Interviewer: The target is a C40 family peptidase from Promicromonosporaceae: MPYVFGSSNPAVGLDCSGLVVHVFRHLGVSLPHQSTRIRDSARTVRISRSEARPGDIIWSPGHVSIYLGGGRQIEATRPGGWRVRTANIWQSNPMFLRVV

The starting antibody Fv, numbered sequentially along each chain, is: VH: DVQLQESGPSLVKPSQTLSLTCSVTGDSGSPPYWSWIRKFPGNRLEYMGYVFTEDVTDYNPSLKSRISITRDTSKNQYYLDLNSVTTEDTATYYCANMRLEYWGQGTLVTVSA VL: DIVLTQSPATLSVTPGNSVSLSCRASQSVRIFLHWYQQKSHESPRLLIKAASILMSGIPSRFSGSGSGTDFTLSINSVETEDFGMYFCQQFRSFPLTFGGGTKLEIK

In silico complex, binder last:
């Protein structure tokens, strides 16, 4: 289910950064396939939580996802074999990034 | 290549609902979201809002509860509904991707008695 | 809302000369500013993203500079195809907002 790609099934084999890379490729943006390299990419700029809007990136050590607004995110997580899901933001100190 | 085409009525009476469709074609699958923008007479542009994956929306507060942006991913179409229009809603309406790199041709909607 | 003020409102220029267009924000937008061109009967075309990054396919005579509140779009050696409207747009804060535009016209 591609929450990111229009299907309802979890995308088998996508890791957290793979989800983000794939979404932004459909928007014409090439991002590196590694969470910290996304944070450090010239194509992303750090923003505050209050600036964040649906479509901005959420980063924490070892994890990256896409903000949906309202304290929600869409992510691929290792528990359950790399499943794409929507969830509350569970990261204790997330960083928010805007793609440019 | 992604192509966008707005469609809908060119004339709407005051107090009615303005309804427009954005049809998206091209080699990409289903892009995650699209925006609506309008250009008033006198060249003023206003960002109206967007619909995103999981039908998440974000609307310009100036449009309050009058605006609804929805999608049908099976048809690759995006819709704008603007309720209770007045002559001040006369504008050229565009659909565009969230990054505003790809814009449709625009459709002029006149609100007149 | 962040207000973007563009000046001048109209700029008359002879082809071959260079021009600069100004966009001033009511509060800092950092680098989150785009520049668009819109010719008569056409949709807007993104020229410069994030203050200074030239879009693919845009002639190198276009450039953008600035950050914070003051931004400039420069066109070196204006060509006849460059006449039309130019808009700045911020994407730091929602709602996204546009400047009032500068009309570039033949002198």
């Amino acid at each position: 289910m591609p929450y990111v790609f229009g299907s309802s099934n979890p995308a088998v084999g996508l890791d957290c950064s793979g989800l983000v890379v794939h979404v932004f490729r459909h928007l014409g943006v090439s991002l590196p396939h590694q969470s910290t390299r996304i944070r450090d990419s010239a194509r992303t700029v750090r923003i505050s939580r209050s600036e964040a809007r649906p479509g901005d990136i959420i980063w924490s050590p070892g994890h990256v996802s896409i903000y949906l607004g309202g304290g929600r995110q869409i992510e691929a997580t290792r528990p359950g074999g790399w499943r794409v899901r929507t969830a509350n933001i569970w990261q204790s100190n997330p960083m928010f990034l805007r793609v440019v | 290549d992604v192509q966008l085409q707005e469609s809908g009525p060119s004339l709407v009476k005051p107090s009615q609902t303005l309804s427009l469709t954005c049809s998206v074609t091209g080699d990409s699958g289903s892009p995650p979201y699209w925006s609506w923008i309008r250009k008033f007479p006198g060249n003023r542009l206003e960002y109206m809002g967007y619909v995103f994956t999981e039908d998440v929306t974000d609307y310009n507060p100036s449009l309050k509860s009058r605006i609804s942006i929805t999608r049908d991913t099976s048809k690759n179409q995006y819709y704008l509904d603007l309720n209770s229009v007045t002559t001040e809603d006369t504008a050229t309406y565009y659909c565009a991707n969230m990054r505003l790199e790809y814009w449709g041709q625009g459709t002029l909607v006149t609100v007149s008695a | 809302d962040i207000v973007l003020t563009q000046s001048p409102a109209t700029l008359s220029v002879t082809p071959g000369n260079s021009v600069s267009l100004s966009c001033r924000a009511s509060q800092s937008v950092r680098i989150f500013l785009h520049w668009y061109q819109q010719k008569s009967h056409e949709s807007p075309r993104l020229l410069i993203k994030a203050a200074s990054i030239l879009m693919s396919g845009i002639p190198s005579r276009f450039s953008g500079s600035g950050s914070g509140t003051d931004f400039t779009l420069s066109i070196n050696s204006v060509e006849t195809e460059d006449f039309g409207m130019y808009f700045c747009q911020q994407f730091r804060s929602f709602p996204l907002t546009f400047g009032g535009g500068t009309k570039l016209e033949i002198k």

Designer: Every structure and binding effect we discuss is a computed prediction, not a measurement.

Interviewer: Light Lys49, a framework residue, rests against target Val100, near the like charge of target Arg43. Is changing lysine 49 to glutamate an upgrade?

Designer: No, it is predicted to be a large downgrade, with no reliable binding pose. An acid near an arginine looks attractive, so the contacts don't explain this. We keep lysine.

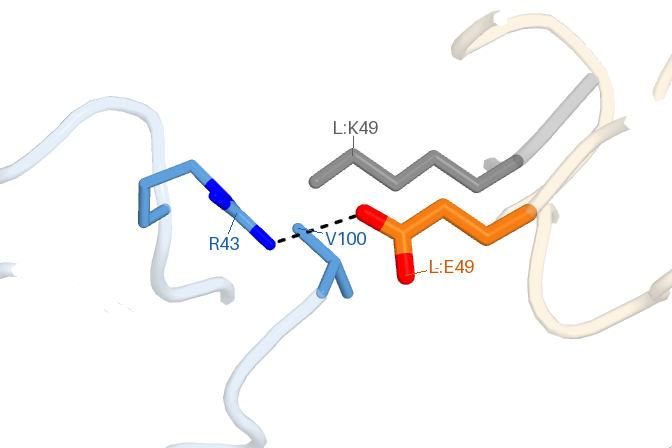
Light lysine 49 to glutamate beside target Arg43 and Val100, with the old side chain gray, the new one orange and target residues blue. Dashes in these pictures mark polar contacts in a single prediction; a bond that most other predictions lack is treated as absent in the text.

Interviewer: Light Phe91, in CDR-L3, lies against target Arg98 and Val100, and its backbone hydrogen-bonds to that arginine. Is phenylalanine 91 to serine harmful or helpful to the complex?

Designer: Very harmful in the prediction, which leaves the binder's placement uncertain. Serine has the same backbone groups, so the likely loss is the ring's broad contact with those two residues.

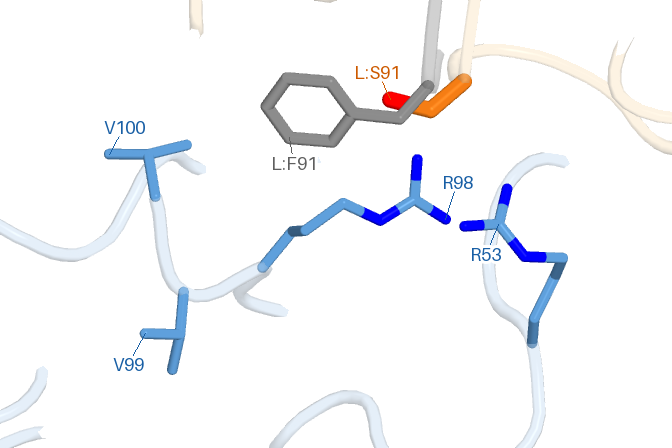
Light phenylalanine 91 to serine, with target Arg53, Arg98, Val99 and Val100.

Interviewer: Heavy Asp58, in CDR-H2, only grazes target Arg53 and Pro54. Does aspartate 58 to tryptophan weaken the interaction?

Designer: Yes, the predicted interaction weakens sharply, and no dependable pose emerges. The bulky ring may not fit, or the acid may matter near the arginine, but such faint contacts cannot settle it.

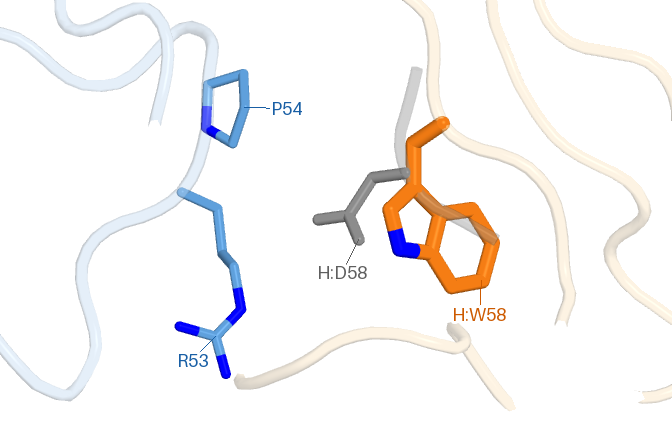
Heavy aspartate 58 to tryptophan, with target Arg53 and Pro54.

Interviewer: In the same loop, heavy Glu54 leans on target Thr86. If we swap glutamate 54 to aspartate, does the binder hold on any differently?

Designer: Yes, it is expected to lose much of its hold, and its position becomes unclear. Aspartate keeps the charge but is one carbon shorter, which suggests that reach matters here.

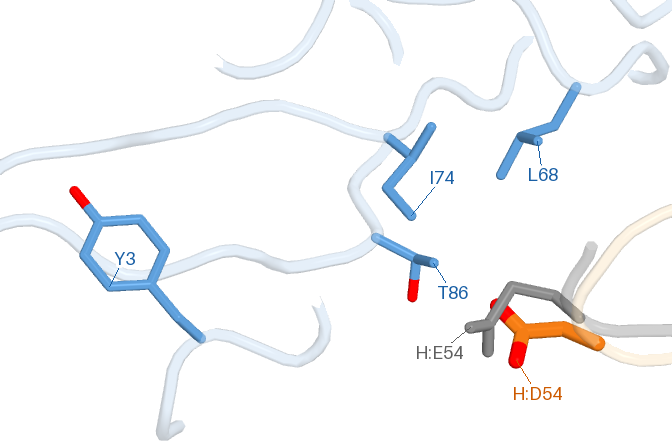
Heavy glutamate 54 to aspartate, with target Tyr3, Leu68, Ile74 and Thr86.

Interviewer: Light Ala50, in CDR-L2, sits against target Val100. Tell me plainly whether alanine 50 to asparagine helps or harms binding.

Designer: It harms predicted binding badly, leaving no trustworthy pose. A methyl group suits a close approach to valine, whereas a larger, polar amide probably crowds that spot.

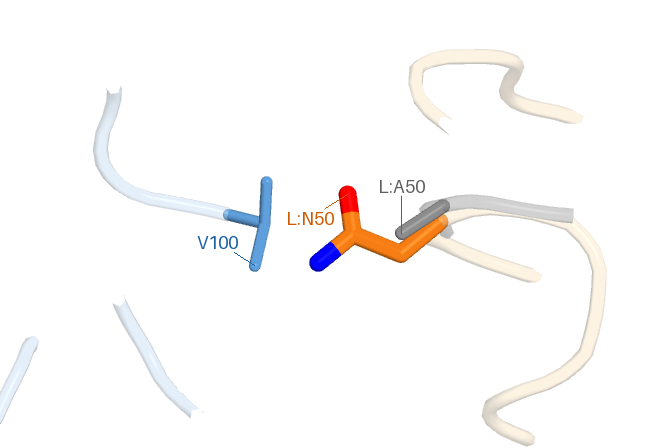
Light alanine 50 to asparagine, overlaid on the baseline pose beside target Val100.

Interviewer: Heavy Ser28, in CDR-H1, brushes target His26. Classify binding after changing serine 28 to glutamine as increased, decreased or unchanged.

Designer: Essentially unchanged, as modelled. Glutamine finds no consistent partner on the target, so this position seems to contribute little. The starting design remains the baseline.

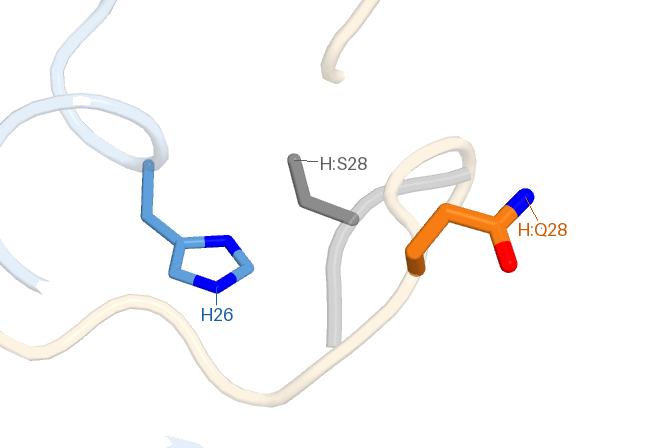
Heavy serine 28 to glutamine, with target His26.

Interviewer: Light Phe32, in CDR-L1, nestles among target Val45, Ile47, Arg98 and Val100. Is phenylalanine 32 to tyrosine an upgrade?

Designer: No, a steep predicted downgrade, without a well-defined complex. Tyrosine adds only a hydroxyl, but this largely nonpolar pocket may offer it neither room nor a hydrogen-bond partner.

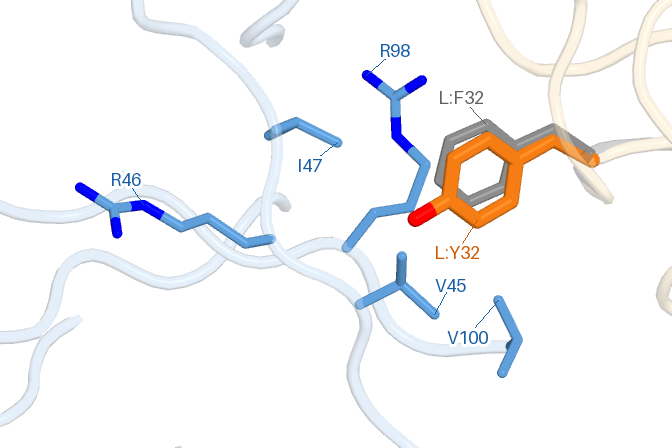
Light phenylalanine 32 to tyrosine, overlaid on the baseline pose with target Val45, Ile47, Arg98 and Val100.

Interviewer: Heavy Phe52, in CDR-H2, covers target Pro54, Gly55, Ile66 and Leu68. Is phenylalanine 52 to asparagine harmful or helpful?

Designer: Severely harmful to predicted binding, and the binder can't be placed with any certainty. A small polar amide is presumably a poor substitute for a ring spanning that hydrophobic patch.

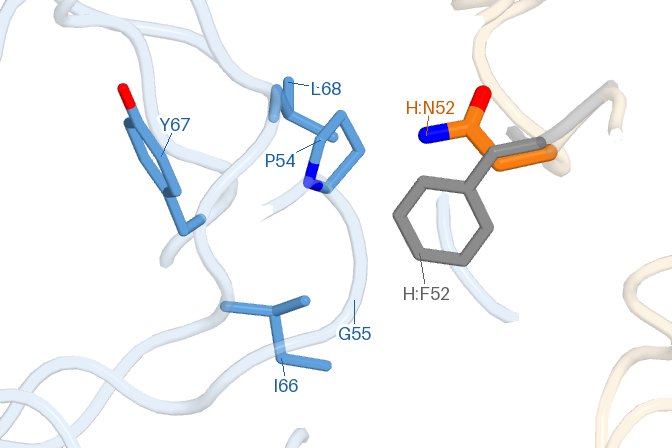
Heavy phenylalanine 52 to asparagine, overlaid on the baseline pose with target Pro54, Gly55, Ile66 and Leu68.

Interviewer: Next door, heavy Thr53 just reaches target Leu68. Does threonine 53 to isoleucine weaken the interaction?

Designer: No, the modelled interaction tightens. Isoleucine settles against target Tyr3 and Ile74, probably extending the loop's hydrophobic contact while keeping threonine's branched shape. Elsewhere, heavy Arg99 gains a hydrogen bond to the backbone of target Val99, and the backbone of light Phe91 gains one to target Arg53. Heavy Tyr50 loses its bond to the backbone of target Pro54. This variant becomes the baseline.

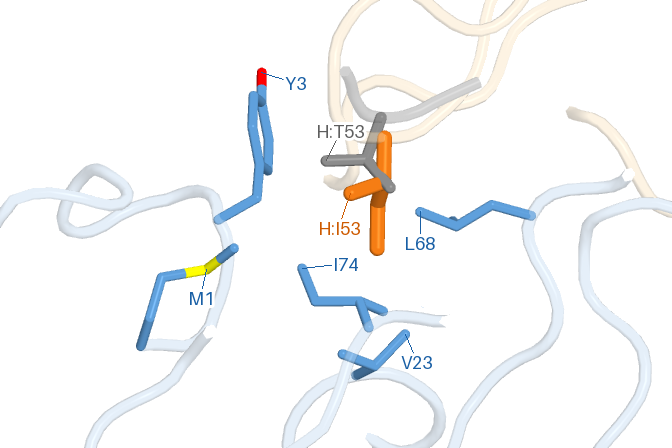
Heavy threonine 53 to isoleucine, with target Tyr3, Leu68 and Ile74.

Interviewer: Heavy Gly29, in CDR-H1, makes glancing contact with target His26. If we swap glycine 29 to glutamine, does the binder hold on any differently?

Designer: Not really; the predicted hold is about the same. Glutamine lies against that histidine and hydrogen-bonds to it, but the cost of ordering a flexible side chain and displacing water may cancel the gain. Glycine stays.

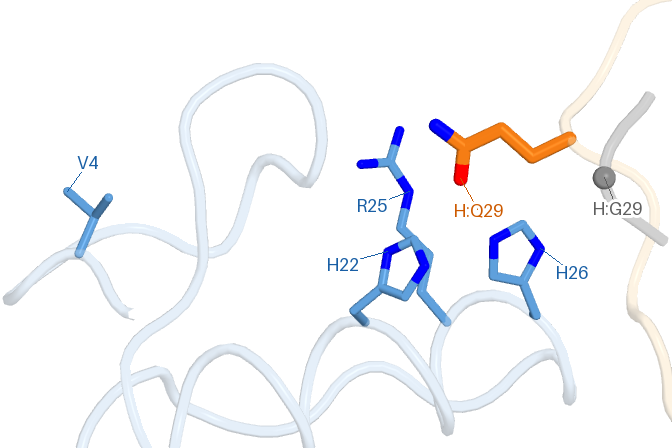
Heavy glycine 29 to glutamine, with target Val4, His22, Arg25 and His26.

Interviewer: In this baseline, light Arg30 of CDR-L1 forms a salt bridge with target Glu51 and a hydrogen bond to the backbone of target Arg46. Tell me plainly whether arginine 30 to lysine helps or harms.

Designer: Neither, really, by the prediction. Lysine keeps the salt bridge and drops the hydrogen bond, suggesting that this bond adds little. The baseline keeps arginine.

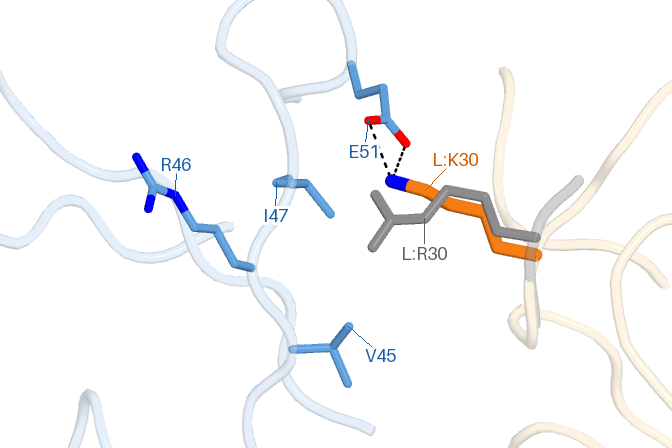
Light arginine 30 to lysine, with target Val45, Arg46, Ile47 and Glu51.

Interviewer: Heavy Phe52 still covers target Pro54, Gly55, Ile66 and Leu68. Would you classify binding after phenylalanine 52 to leucine as increased, decreased or unchanged?

Designer: Decreased, as computed. Leucine still meets target Pro54 and Gly55 but loses Ile66 and Leu68. Hydrogen bonds form from heavy Ser28 to target His26 and from heavy Tyr50 to the backbone of target Pro54, while light Phe91 loses its bond to target Arg53. Taken with asparagine, this suggests the patch needs breadth as well as hydrophobicity. We keep phenylalanine.

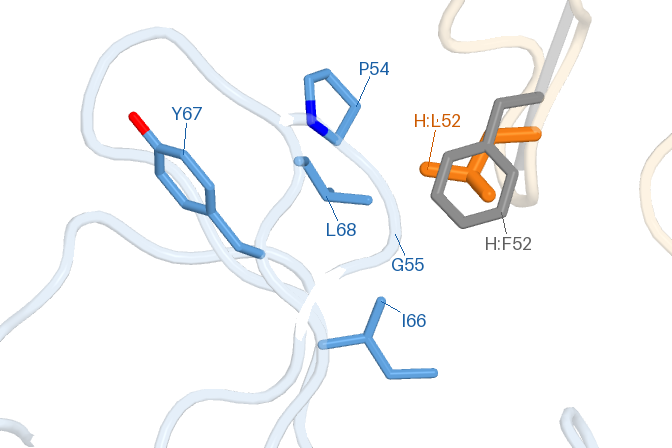
Heavy phenylalanine 52 to leucine, with target Pro54, Gly55, Ile66 and Leu68.

Interviewer: Light Ile31, in CDR-L1, skims target Val45. Is isoleucine 31 to methionine an upgrade?

Designer: No, the prediction makes it more of a sidegrade. Methionine contacts that valine more fully, but apparently not enough to matter, so the change isn't carried forward.

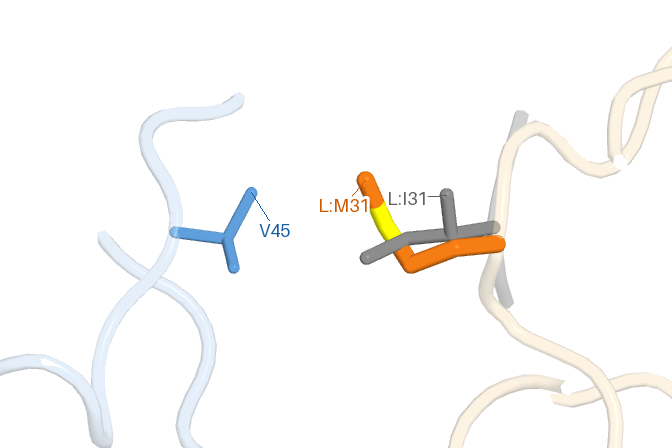
Light isoleucine 31 to methionine, with target Val45.

Interviewer: Light Ser93, in CDR-L3, has only slight contact with target Arg53. Is serine 93 to alanine harmful or helpful?

Designer: Neither; it is predicted to be roughly neutral. Alanine's contact is just as faint, so the hydroxyl seems dispensable. The baseline stands.

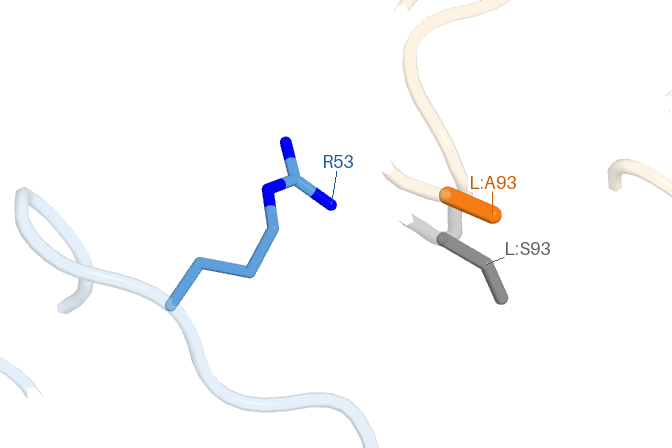
Light serine 93 to alanine, with target Arg53.

Interviewer: Heavy Tyr33, in CDR-H1, presses against target Leu27. Does tyrosine 33 to glycine weaken the interaction?

Designer: No, the interaction is predicted to tighten. Glycine hardly reaches that leucine, but neighbouring heavy Pro32 now fits against target Val23, His26 and Leu27. Removing the ring, or freeing the backbone, probably lets the proline settle onto that helix. We keep this change.

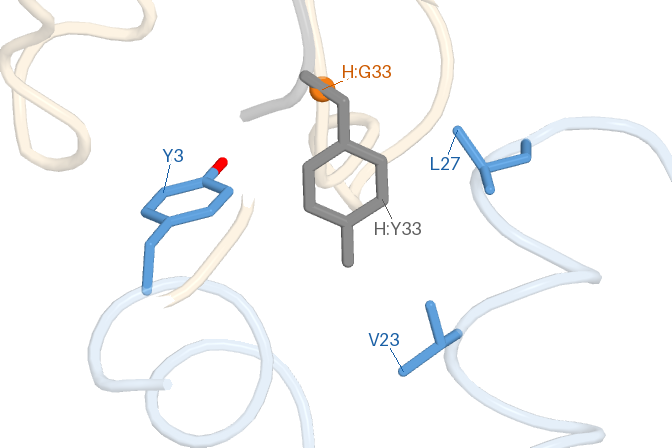
Heavy tyrosine 33 to glycine, with target Tyr3, Val23 and Leu27.

Interviewer: Which design comes out best overall?

Designer: The one combining heavy threonine 53 to isoleucine with heavy tyrosine 33 to glycine. Its modelled interface is confident, and it is predicted to bind far better than the start: VH: DVQLQESGPSLVKPSQTLSLTCSVTGDSGSPPGWSWIRKFPGNRLEYMGYVFIEDVTDYNPSLKSRISITRDTSKNQYYLDLNSVTTEDTATYYCANMRLEYWGQGTLVTVSA VL: DIVLTQSPATLSVTPGNSVSLSCRASQSVRIFLHWYQQKSHESPRLLIKAASILMSGIPSRFSGSGSGTDFTLSINSVETEDFGMYFCQQFRSFPLTFGGGTKLEIK

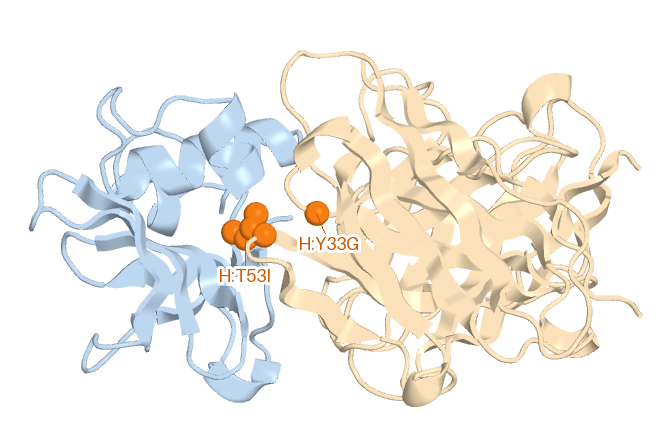
The whole final complex, with the target pale blue, the binder pale orange and the changes at heavy 33 and 53 as orange spheres.

Interviewer: What does this target want from a binder?

Designer: The predictions favor closely fitted nonpolar contact in three places. On the target patch of Pro54, Gly55, Ile66, Leu68 and Ile74, they favor a broad ring at heavy 52 and a branched hydrophobic residue at heavy 53, with glutamate's length at heavy 54. Around target Arg98 and Val100, they favor phenylalanines at light 32 and 91 and a small alanine at light 50. On the target helix bearing Val23, His26 and Leu27, they favor heavy Pro32 followed by glycine.

Polar contacts surround these. Light Arg30 and Arg92 pair with target Glu51, with lysine serving about equally at light 30, and heavy Arg99 hydrogen-bonds to the target's C-terminal backbone.

The predictions argue against shrinking the rings at heavy 52 or light 91, adding polar bulk at light 32 or 50, shortening heavy Glu54, reversing the charge of light Lys49, or putting tryptophan at heavy 58. Extra contacts at heavy 29 or light 31 bring no clear gain in predicted binding.